Scientist: The target is an actinomycete protein of the class I adenylate-forming enzyme family, possibly just one domain, and the binder is an antibody Fv.

Target: TKDADGYYTIVDRKKDLIIRGGYNVYPREVEEILYQHPAVAEAAVIGIQHAELGEEVGAAVALKPGAEVDPEELKNFVRDRLAAYKYPRSVWLVDALPKGPTGKILRRKVERSE

Starting design: VH: QVQLVQSGAEVKKPGSSVKVSCKASGYTLTYASIHWVRQAPGQGLEWMGWILLYTGATQYNEKFKGRVTITADKSTSTAYMELSSLRSEDTAVYYCARVENQRAYWGQGTTVTVSS VL: DIQMTQSPSSLSASVGDRVTITCKASQNIMEFLAWYQQKPGKAPKSLISSADTLHSGVPSRFSGSGSGTDFTLTISSLQPEDFATYFCQQDFSLPRTFGQGTKVEIK

Co-folded model of the target and the binder:
């Protein structure tokens, strides 16, 4: 569509598939496992540009108030509960995830922080 | 150390069900997951699925679709595996295991014998 | 499902021998392979994850190698307590699957 709203919606759609070295990783699947961790409040799984793989799996995670967890624990939590190639190789903790006017997490605005 | 103690051996007839318990004693983490694995006599190991004790979230091996139900009682730190429509091929030792950082810590095993 | 095939199915060895067990996957599983030890009447015990990462408390005579489809467990100098059945297991893809086992017996 030429109208900014319709076209912008298509262009701004968050990516719902990460291709890691030819293997499909669905951000929702990884996010669902992360949400099972009792310390996790919010999670957004994204693809990170990678020279060899094309994409690598990363995750931005906001913890529940007062919770403390090592990002490595979150990586292992996913690895032990899914097909291992799907686990995020980068996990970073954030205060809050970026959200749109409706309050929904905007995965496309998530930026890696190490 | 967390110890996993399983219920005792069972002898069952074809077509019936069996429910095996796995109690985590000692320190129990809120994110503890319990995997179920079985081993037929003289055979290798077969992964059945896992459960998170606290949330009740599960994932199953599709091979057992419709026949296996894994549940948990977080107040007693106990996981359960129920296998229905038993066949002689289900004769095996059933193990529960806590998996953490790719390392598994196993219960003692529960022998289930299915015979007519 | 990914088939895991071990070789040999059994072997006889003496204390002090170097023992090599192989595991072949039916497709590329990268490094996502674990090794377990199981003694008669006992539950399995984790030895190695990620093909070559030895778990703490496991004797250094155990080592793992390989990636892709071909993997090896090596016991550099067999000890009396090493007589057991050894299993490989892949966690690359669900369902997790195991090899059929390799029984190591005393000669």
């Amino acid at each position: 569509t030429k109208d900014a709203d319709g076209y912008y919606t298509i262009v701004d759609r968050k990516k719902d598939l990460i291709i890691r070295g030819g293997y499909n990783v669905y951000p929702r699947e990884v996010e669902e496992i992360l949400y099972q961790h009792p310390a996790v409040a919010e999670a957004a799984v994204i693809g990170i540009q990678h020279a060899e793989l094309g994409e690598e799996v990363g995750a931005a995670v906001a913890l529940k108030p007062g919770a403390e967890v090592d990002p490595e624990e979150l990586k292992n939590f996913v690895r032990d509960r899914l097909a291992a190639y799907k686990y995020p190789r980068s996990v970073w903790l954030v205060d809050a995830l970026p959200k749109g006017p409706t309050g929904k997490i905007l995965r496309r605005k998530v930026e890696r922080s190490e | 150390q967390v110890q996993l103690v399983q219920s005792g051996a069972e002898v069952k007839k074809p077509g019936s069900s069996v429910k095996v318990s796995c109690k985590a004693s000692g320190y129990t983490l809120t994110y503890a997951s319990i995997h179920w694995v079985r081993q037929a006599p003289g055979q290798g190991l077969e992964w059945m699925g896992w459960i998170l004790l606290y949330t009740g979230a599960t994932q199953y091996n599709e091979k057992f679709k419709g026949r296996v139900t894994i549940t948990a009682d977080k107040s007693t730190s106990t996981a359960y595996m129920e296998l229905s429509s038993l066949r002689s091929e289900d004769t095996a030792v059933y193990y529960c295991a806590r998996v953490e950082n790719q390392r598994a810590y196993w219960g003692q095993g529960t022998t289930v014998t299915v015979s007519s | 499902d990914i088939q895991m095939t071990q070789s040999p199915s059994s072997l006889s060895a003496s204390v002090g021998d170097r023992v090599t067990i192989t595991c072949k996957a039916s497709q590329n599983i990268m490094e996502f392979l674990a090794w377990y030890q199981q003694k008669p009447g006992k539950a399995p015990k984790s030895l190695i994850s990620s093909a070559d990462t030895l778990h703490s408390g496991v004797p250094s005579r155990f080592s793992g190698s390989g990636s892709g489809t071909d993997f090896t467990l090596t016991i550099s100098s067999l000890q009396p307590e090493d007589f057991a059945t050894y299993f490989c297991q892949q966690d690359f893809s669900l369902p997790r699957t195991f090899g059929q086992g390799t029984k190591v017996e005393i000669k």

Where does the antibody sit?

Colleague: Across two helices and neighboring loops and strands. VH covers Gln36, Asp80 and Arg81, while VL reaches Tyr23 and the Leu82 to Tyr87 loop. Binder residues carry VH or VL, the rest are the target's, and numbering is sequential along each chain. All structures and binding changes here are computed, not measured.

Scientist: Would VL Leu94Ile with VL Arg96Ser hurt the binder's grip?

Colleague: Yes, predicted binding is far weaker. VL Leu94 lay against Leu82 and Ala83, and VL Arg96 hydrogen-bonded to the backbone of Arg79, Asp80 and Leu82. Serine is probably too short for that, but the new pose is too uncertain to read.

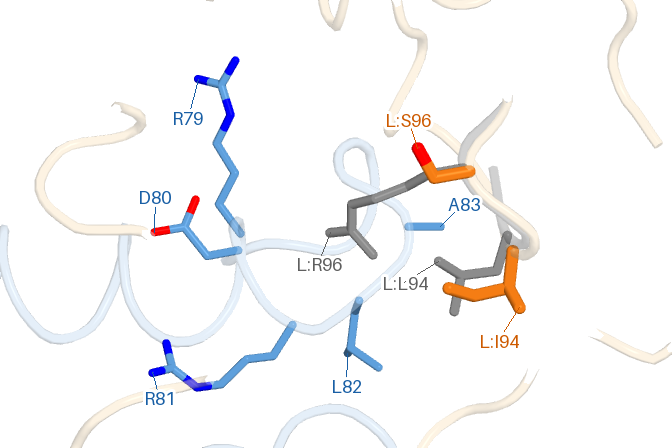
VL Arg96Ser and Leu94Ile, overlaid on the earlier pose by Arg79 to Ala83, with old side chains gray, new ones orange and target residues blue. The close-ups each come from a single predicted structure, whose polar contacts are dashed; a bond that most other predictions lack is treated as absent in the text.

Scientist: I need something at least as good as the start. Does VH Leu29Phe with VL Met30Glu clear that bar?

Colleague: Yes, it is predicted to surpass it, and becomes the best design so far. VL residue 30 trades contact with Tyr23 for a salt bridge to Arg20, while VL Gln27 gains a hydrogen bond to Tyr23. Neither VH side chain touches the target steadily, so the charge pair is the likelier cause.

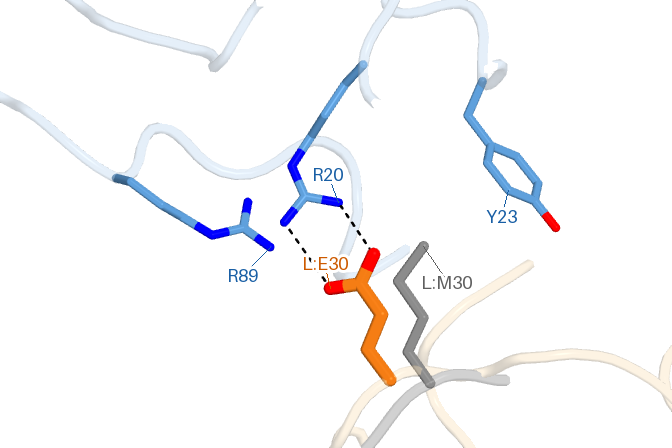
VL Met30Glu with Arg20, Tyr23 and Arg89.

Scientist: True or false: adding VH Tyr31Phe, VH Leu52Phe and VL Arg96Leu would favor binding.

Colleague: False, the prediction is weaker binding. VH Phe31 keeps contact with Pro38, and VH Phe52 spreads from Gln36 to Ile33 and Arg81. But VL Leu96 cannot donate arginine's hydrogen bonds to the Asp80 and Leu82 backbone, and VH Trp50 and VH Thr55 lose bonds too. Those losses may outweigh the extra packing.

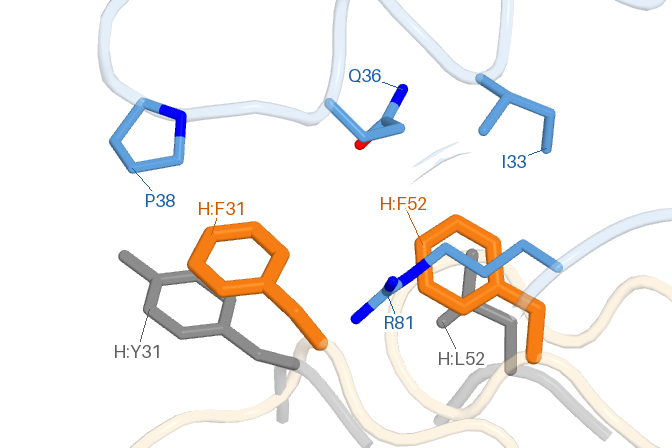
VH Tyr31Phe and Leu52Phe near Ile33, Gln36, Pro38 and Arg81, with the old binder overlaid on the new pose.

Scientist: Would VH Ala57Leu with VL Leu94Asp loosen the grip?

Colleague: No, it greatly improves predicted binding, so both carry forward. VH residue 57 shifts from grazing Gln36 to grazing Ile33, and VL residue 94 eases away from Ala83. VL Asp91 gains a salt bridge to Arg79, but the contacts hardly explain so large a gain.

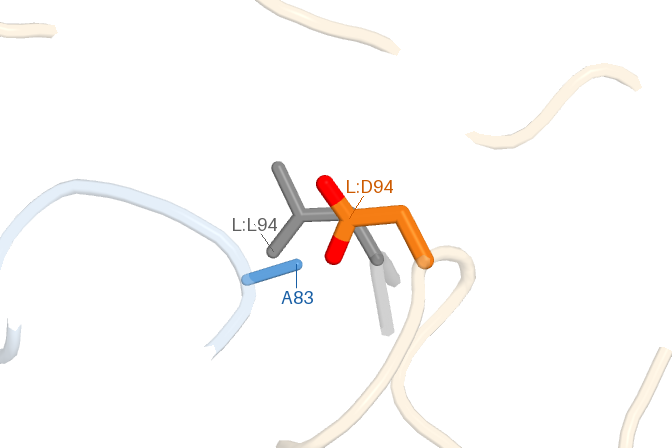
VL Leu94Asp beside Ala83.

Scientist: Does VH Ser33Leu with VL Glu30Asp and VL Ser93Ala measure up to that design?

Colleague: No, it is predicted to fall short. VH Leu33 rests more fully on Arg81, and VL Ala93 keeps serine's contact with Tyr85. However, VL Glu30 by now bridges both Arg20 and Arg89, whereas aspartate only brushes Arg20. The same charge on a shorter side chain seems insufficient.

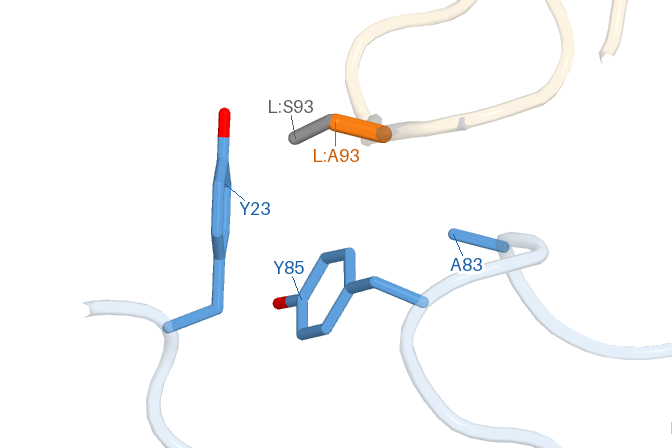
VL Ser93Ala with Tyr23, Ala83 and Tyr85.

Scientist: True or false: VH Ala32Gln with VL Phe32Leu would strengthen binding.

Colleague: False, modelled binding weakens. VH residue 32 skims Arg81 either way. VL Phe32 lay against Arg79, Ala84 and Tyr87, and leucine keeps only Ala84, suggesting that this surface suits a broad ring.

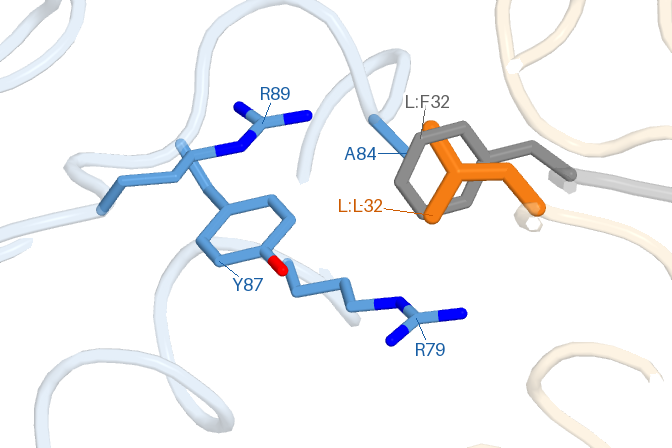
VL Phe32Leu among Arg79, Ala84, Tyr87 and Arg89.

Scientist: Would VH Leu53Ile with VH Val99Thr hurt?

Colleague: No, predicted binding holds about steady, and neither is kept. VH residue 53 has no lasting target contact in either form. Threonine, close to valine in shape, touches Asp80 more lightly, while VH Ser33 gains a hydrogen bond to Asp80's backbone.

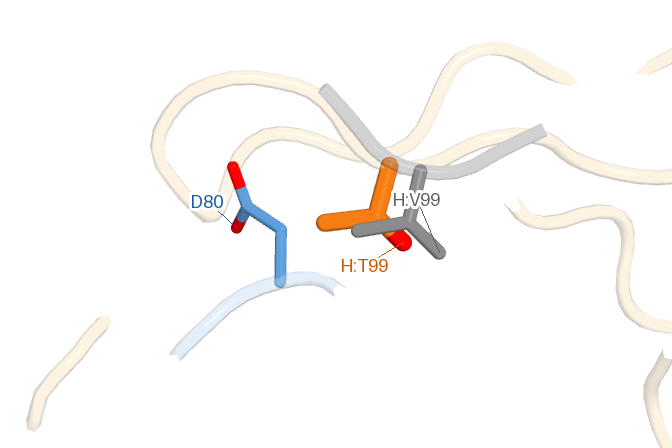
VH Val99Thr beside Asp80.

Scientist: Does combining VH Ala32Pro, Ser33Thr and Val99Thr at least match the best design so far?

Colleague: Yes, it is predicted to beat it, and all three carry forward. Where serine only grazed the target, VH Thr33 lies against Arg81 and hydrogen-bonds to its backbone. VH Pro32 still skims Arg81, VH Thr99 retains Asp80, and VH Phe29 now meets Pro38. VH Thr33's methyl and hydroxyl offer a plausible reason, though proline might also steady the loop.

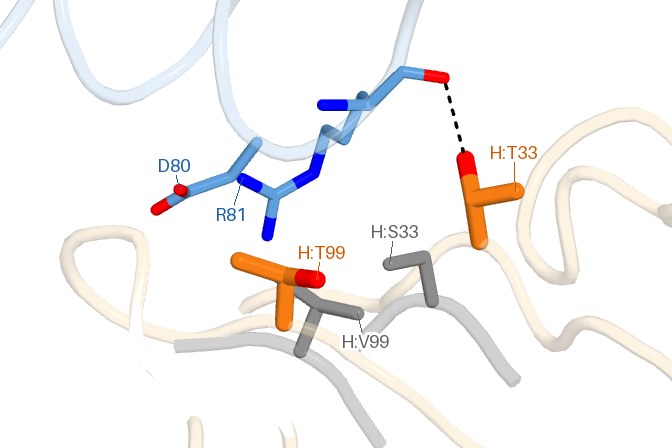
VH Ser33Thr and Val99Thr with Asp80 and Arg81.

Scientist: True or false: VH Glu100Lys with VL Glu30Gln would favor binding.

Colleague: False, computed binding drops sharply. Lysine removes a like-charge pairing with Asp80, but makes only glancing contact there. VL Gln30 replaces the salt bridges to Arg20 and Arg89 with a hydrogen bond to Arg20. Glutamine has glutamate's length, so the missing charge is a likely culprit.

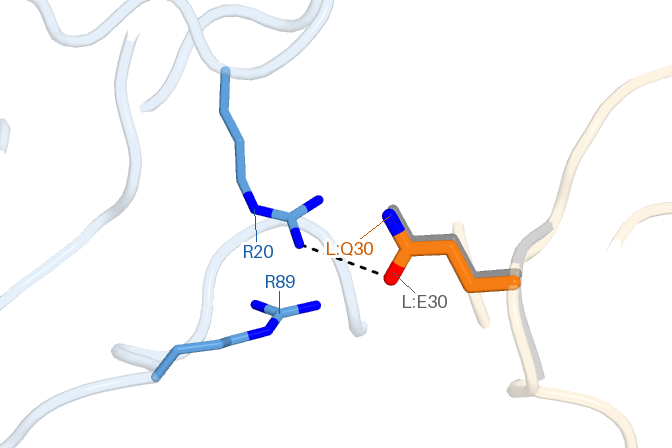
VL Glu30Gln with Arg20 and Arg89.

Scientist: Would VH Thr99Val with VL Glu30Met, both starting residues, weaken the grip?

Colleague: Yes, the predicted loss is large. Valine sits against Asp80 as threonine did, but methionine gives up the arginine salt bridges and finds no stable partner. That again points to VL Glu30.

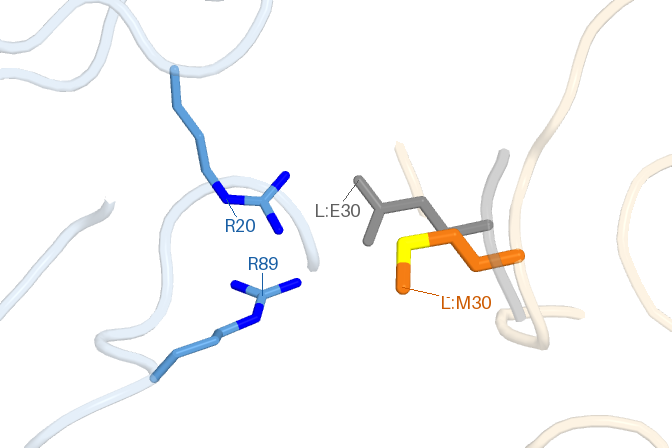
VL Glu30Met with Arg20 and Arg89.

Scientist: Is VH Leu52Arg with VL Ser50Asp and VL Phe92Ile as good as the best design so far?

Colleague: No, it is predicted to bind less well. VH Arg52 gains a salt bridge to Glu29, but leaves Arg81 and nears the positive Lys86. VL Asp50 turns a hydrogen bond with Arg79 into a salt bridge. VL Ile92 keeps Tyr23 and its backbone bonds but loses packing against Tyr85. The new charge pairs apparently don't cover the costs.

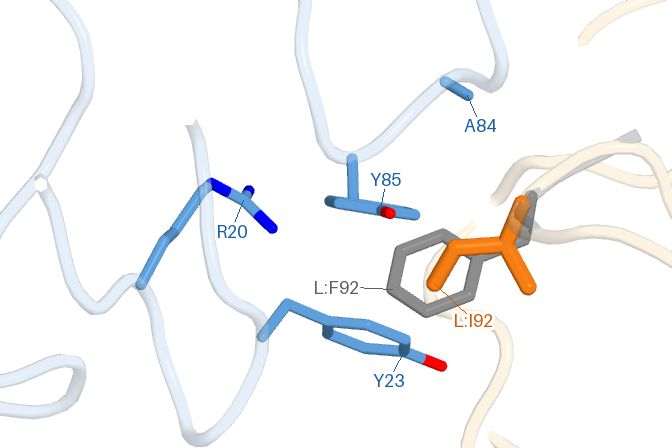
VL Phe92Ile with Arg20, Tyr23, Ala84 and Tyr85.

Scientist: True or false: VH Thr99Lys with VH Gln102His would improve binding.

Colleague: False, predicted binding is essentially unaffected, so neither stays. Lysine rests against Asp80, as threonine did, without forming a salt bridge. Histidine preserves glutamine's contacts with Asn76, Arg79 and Asp80 and adds a hydrogen bond to Asn76, to no evident benefit.

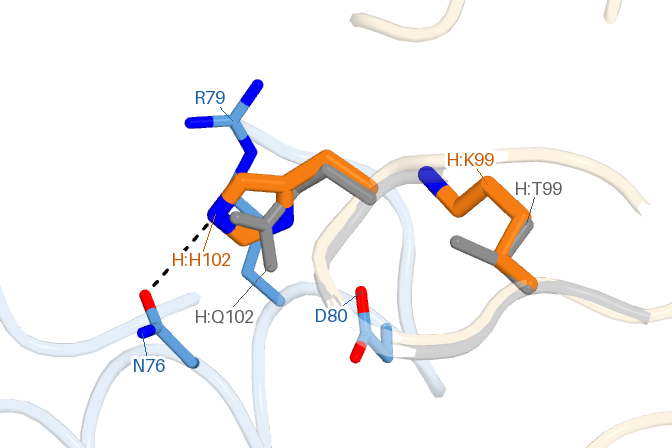
VH Gln102His and Thr99Lys with Asn76, Arg79 and Asp80.

Scientist: Would VH Phe29Tyr with VH Gln102Leu do harm?

Colleague: No, binding is expected to stay about level, and the best design so far stands. Tyrosine leaves Pro38 and brushes Gln36. Leucine loses the side-chain hydrogen bond to Asp80, but keeps the backbone one and still lies against Asn76 and Arg79. Shape may matter more than polarity at VH residue 102.

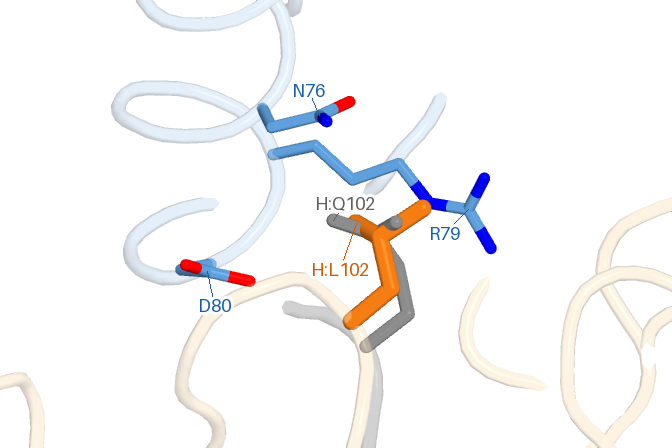
VH Gln102Leu with Asn76, Arg79 and Asp80.

Scientist: Does VH Leu52Phe with VL Phe92Leu clear the bar?

Colleague: No, it falls far short in the prediction. VH Phe52 adds Gln36 to leucine's contacts with Ile33 and Arg81. VL Leu92 retains Tyr23, Tyr85 and the backbone bonds to Ala84 and Tyr85, while VH Gln102 slips off Asn76. Little here explains the drop. Leucine may fit the tyrosines less well than a ring, or VH Phe52 may be too bulky.

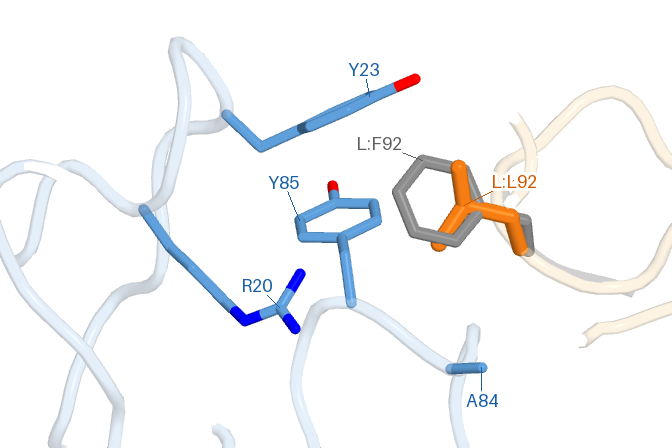
VL Phe92Leu with Arg20, Tyr23, Ala84 and Tyr85.

Scientist: True or false: VH Trp50Tyr with VL Ser50Gly would help.

Colleague: False, modelled binding hardly moves, and neither is adopted. Tryptophan only skimmed Leu82, and tyrosine skims it along with Glu29 and Lys86. Glycine gives up serine's hydrogen bond to Arg79, which therefore looks dispensable.

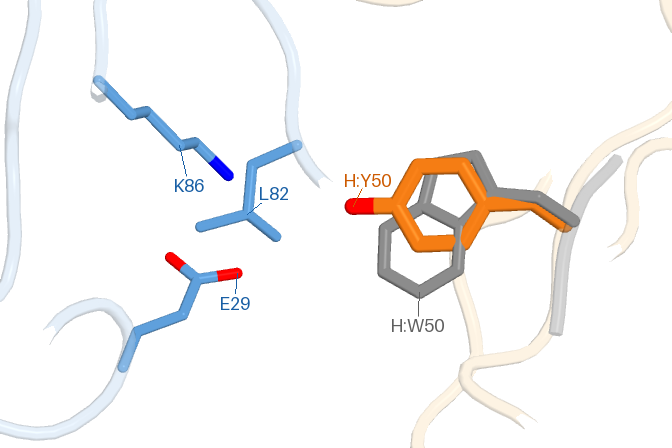
VH Trp50Tyr near Glu29, Leu82 and Lys86.

Scientist: Would VH Thr33Ser with VL Glu30Tyr and VL Phe92Leu hurt the grip?

Colleague: Yes, predicted binding is much weaker. Serine stays against Arg81 but loses the hydrogen bond to its backbone. VL Tyr30 forfeits the salt bridges and just grazes the target's Leu53, while VL Leu92 keeps phenylalanine's partners. The lost charge is a suspect, but any of the three could contribute.

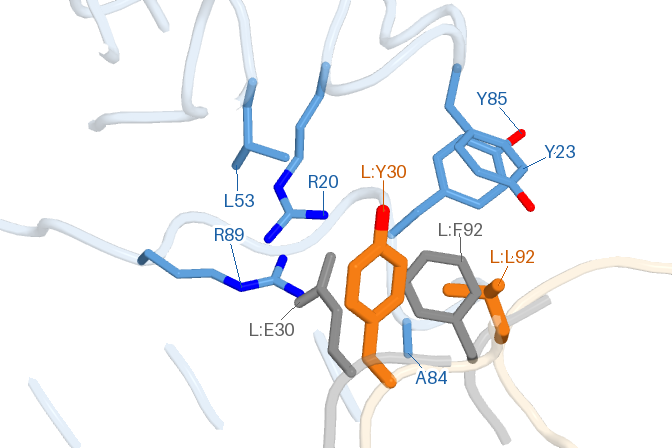
VL Phe92Leu and Glu30Tyr with the target's Arg20, Tyr23, Leu53, Ala84, Tyr85 and Arg89.

Scientist: Can VL Glu30Gln, Phe32Gly and Phe92Leu together match the best design so far?

Colleague: No, they are predicted to do far worse. The swaps remove the charge facing Arg20 and Arg89, the ring against Arg79, Ala84 and Tyr87, and the ring against Tyr23 and Tyr85. That probably strips away much of VL's hold, though no reliable pose emerges to show the new contacts.

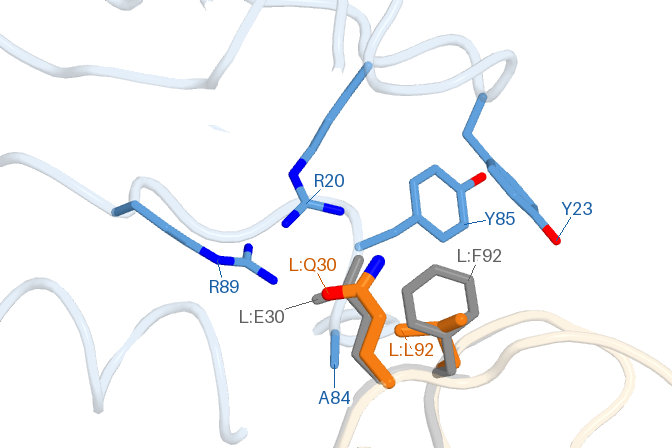
VL Phe92Leu and Glu30Gln, overlaid on the earlier pose, with Arg20, Tyr23, Ala84, Tyr85 and Arg89.

Scientist: True or false: VH Phe29Ser with VL Asp94Leu would favor binding.

Colleague: False, the prediction is weaker. Serine loses phenylalanine's contact with Pro38, and VH Thr33 lets go of Arg81, perhaps because their shared loop shifts. VL residue 94 only brushes Ala83 in either form, so its part is unclear.

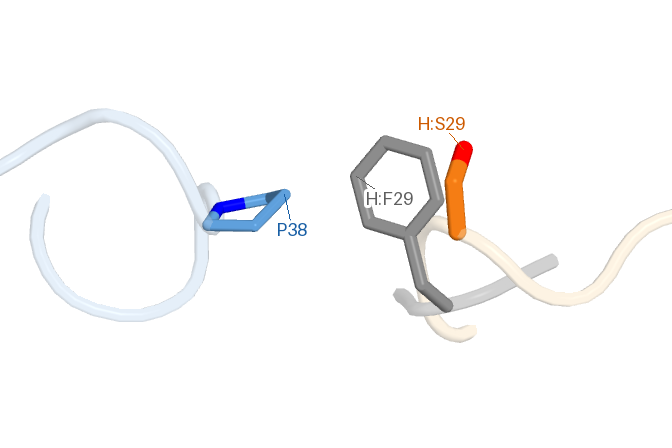
VH Phe29Ser beside Pro38.

Scientist: Which design comes out best overall?

Colleague: The one with VH Leu29Phe, Ala32Pro, Ser33Thr, Ala57Leu and Val99Thr, plus VL Met30Glu and Leu94Asp. It is predicted to bind far better than the start, with a confidently modelled interface.

Its sequence: VH: QVQLVQSGAEVKKPGSSVKVSCKASGYTFTYPTIHWVRQAPGQGLEWMGWILLYTGLTQYNEKFKGRVTITADKSTSTAYMELSSLRSEDTAVYYCARTENQRAYWGQGTTVTVSS VL: DIQMTQSPSSLSASVGDRVTITCKASQNIEEFLAWYQQKPGKAPKSLISSADTLHSGVPSRFSGSGSGTDFTLTISSLQPEDFATYFCQQDFSDPRTFGQGTKVEIK

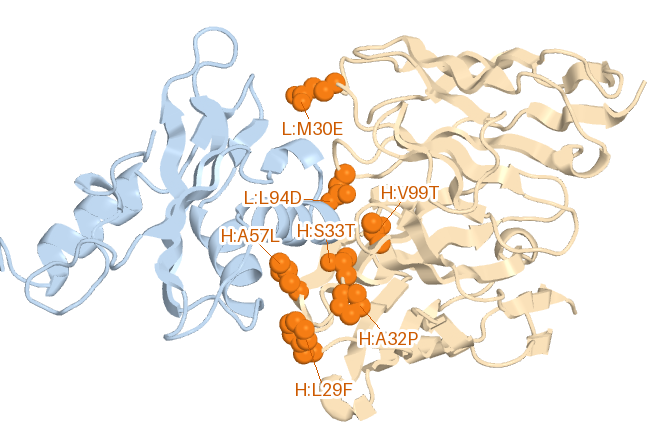
The whole final complex, with the target pale blue, the binder pale orange and side chains that differ from the start as orange spheres.

Scientist: So what does this target want from a binder?

Colleague: The predictions most consistently favor glutamate at VL 30, negative and long enough to reach Arg20 and Arg89. They also favor phenylalanine at VL 32 and VL 92, against Arg79, Ala84 and the target's tyrosines, and arginine at VL 96 by the helix end. Around Arg81 they favor threonine at VH 33, with its backbone partner there, and leucine at VH 52. VH Leu57 and VL Asp94 are worth keeping together, though their benefit is unexplained.

VH 99 and VH 102 lie against the Asp80 helix but seem tolerant, as does position 50 in both chains. Since swaps always came in groups, each assignment is an inference. The predictions argue against shortening or neutralizing VL Glu30, shrinking the VL rings, replacing VL Arg96, or assuming that an extra salt bridge pays for lost packing.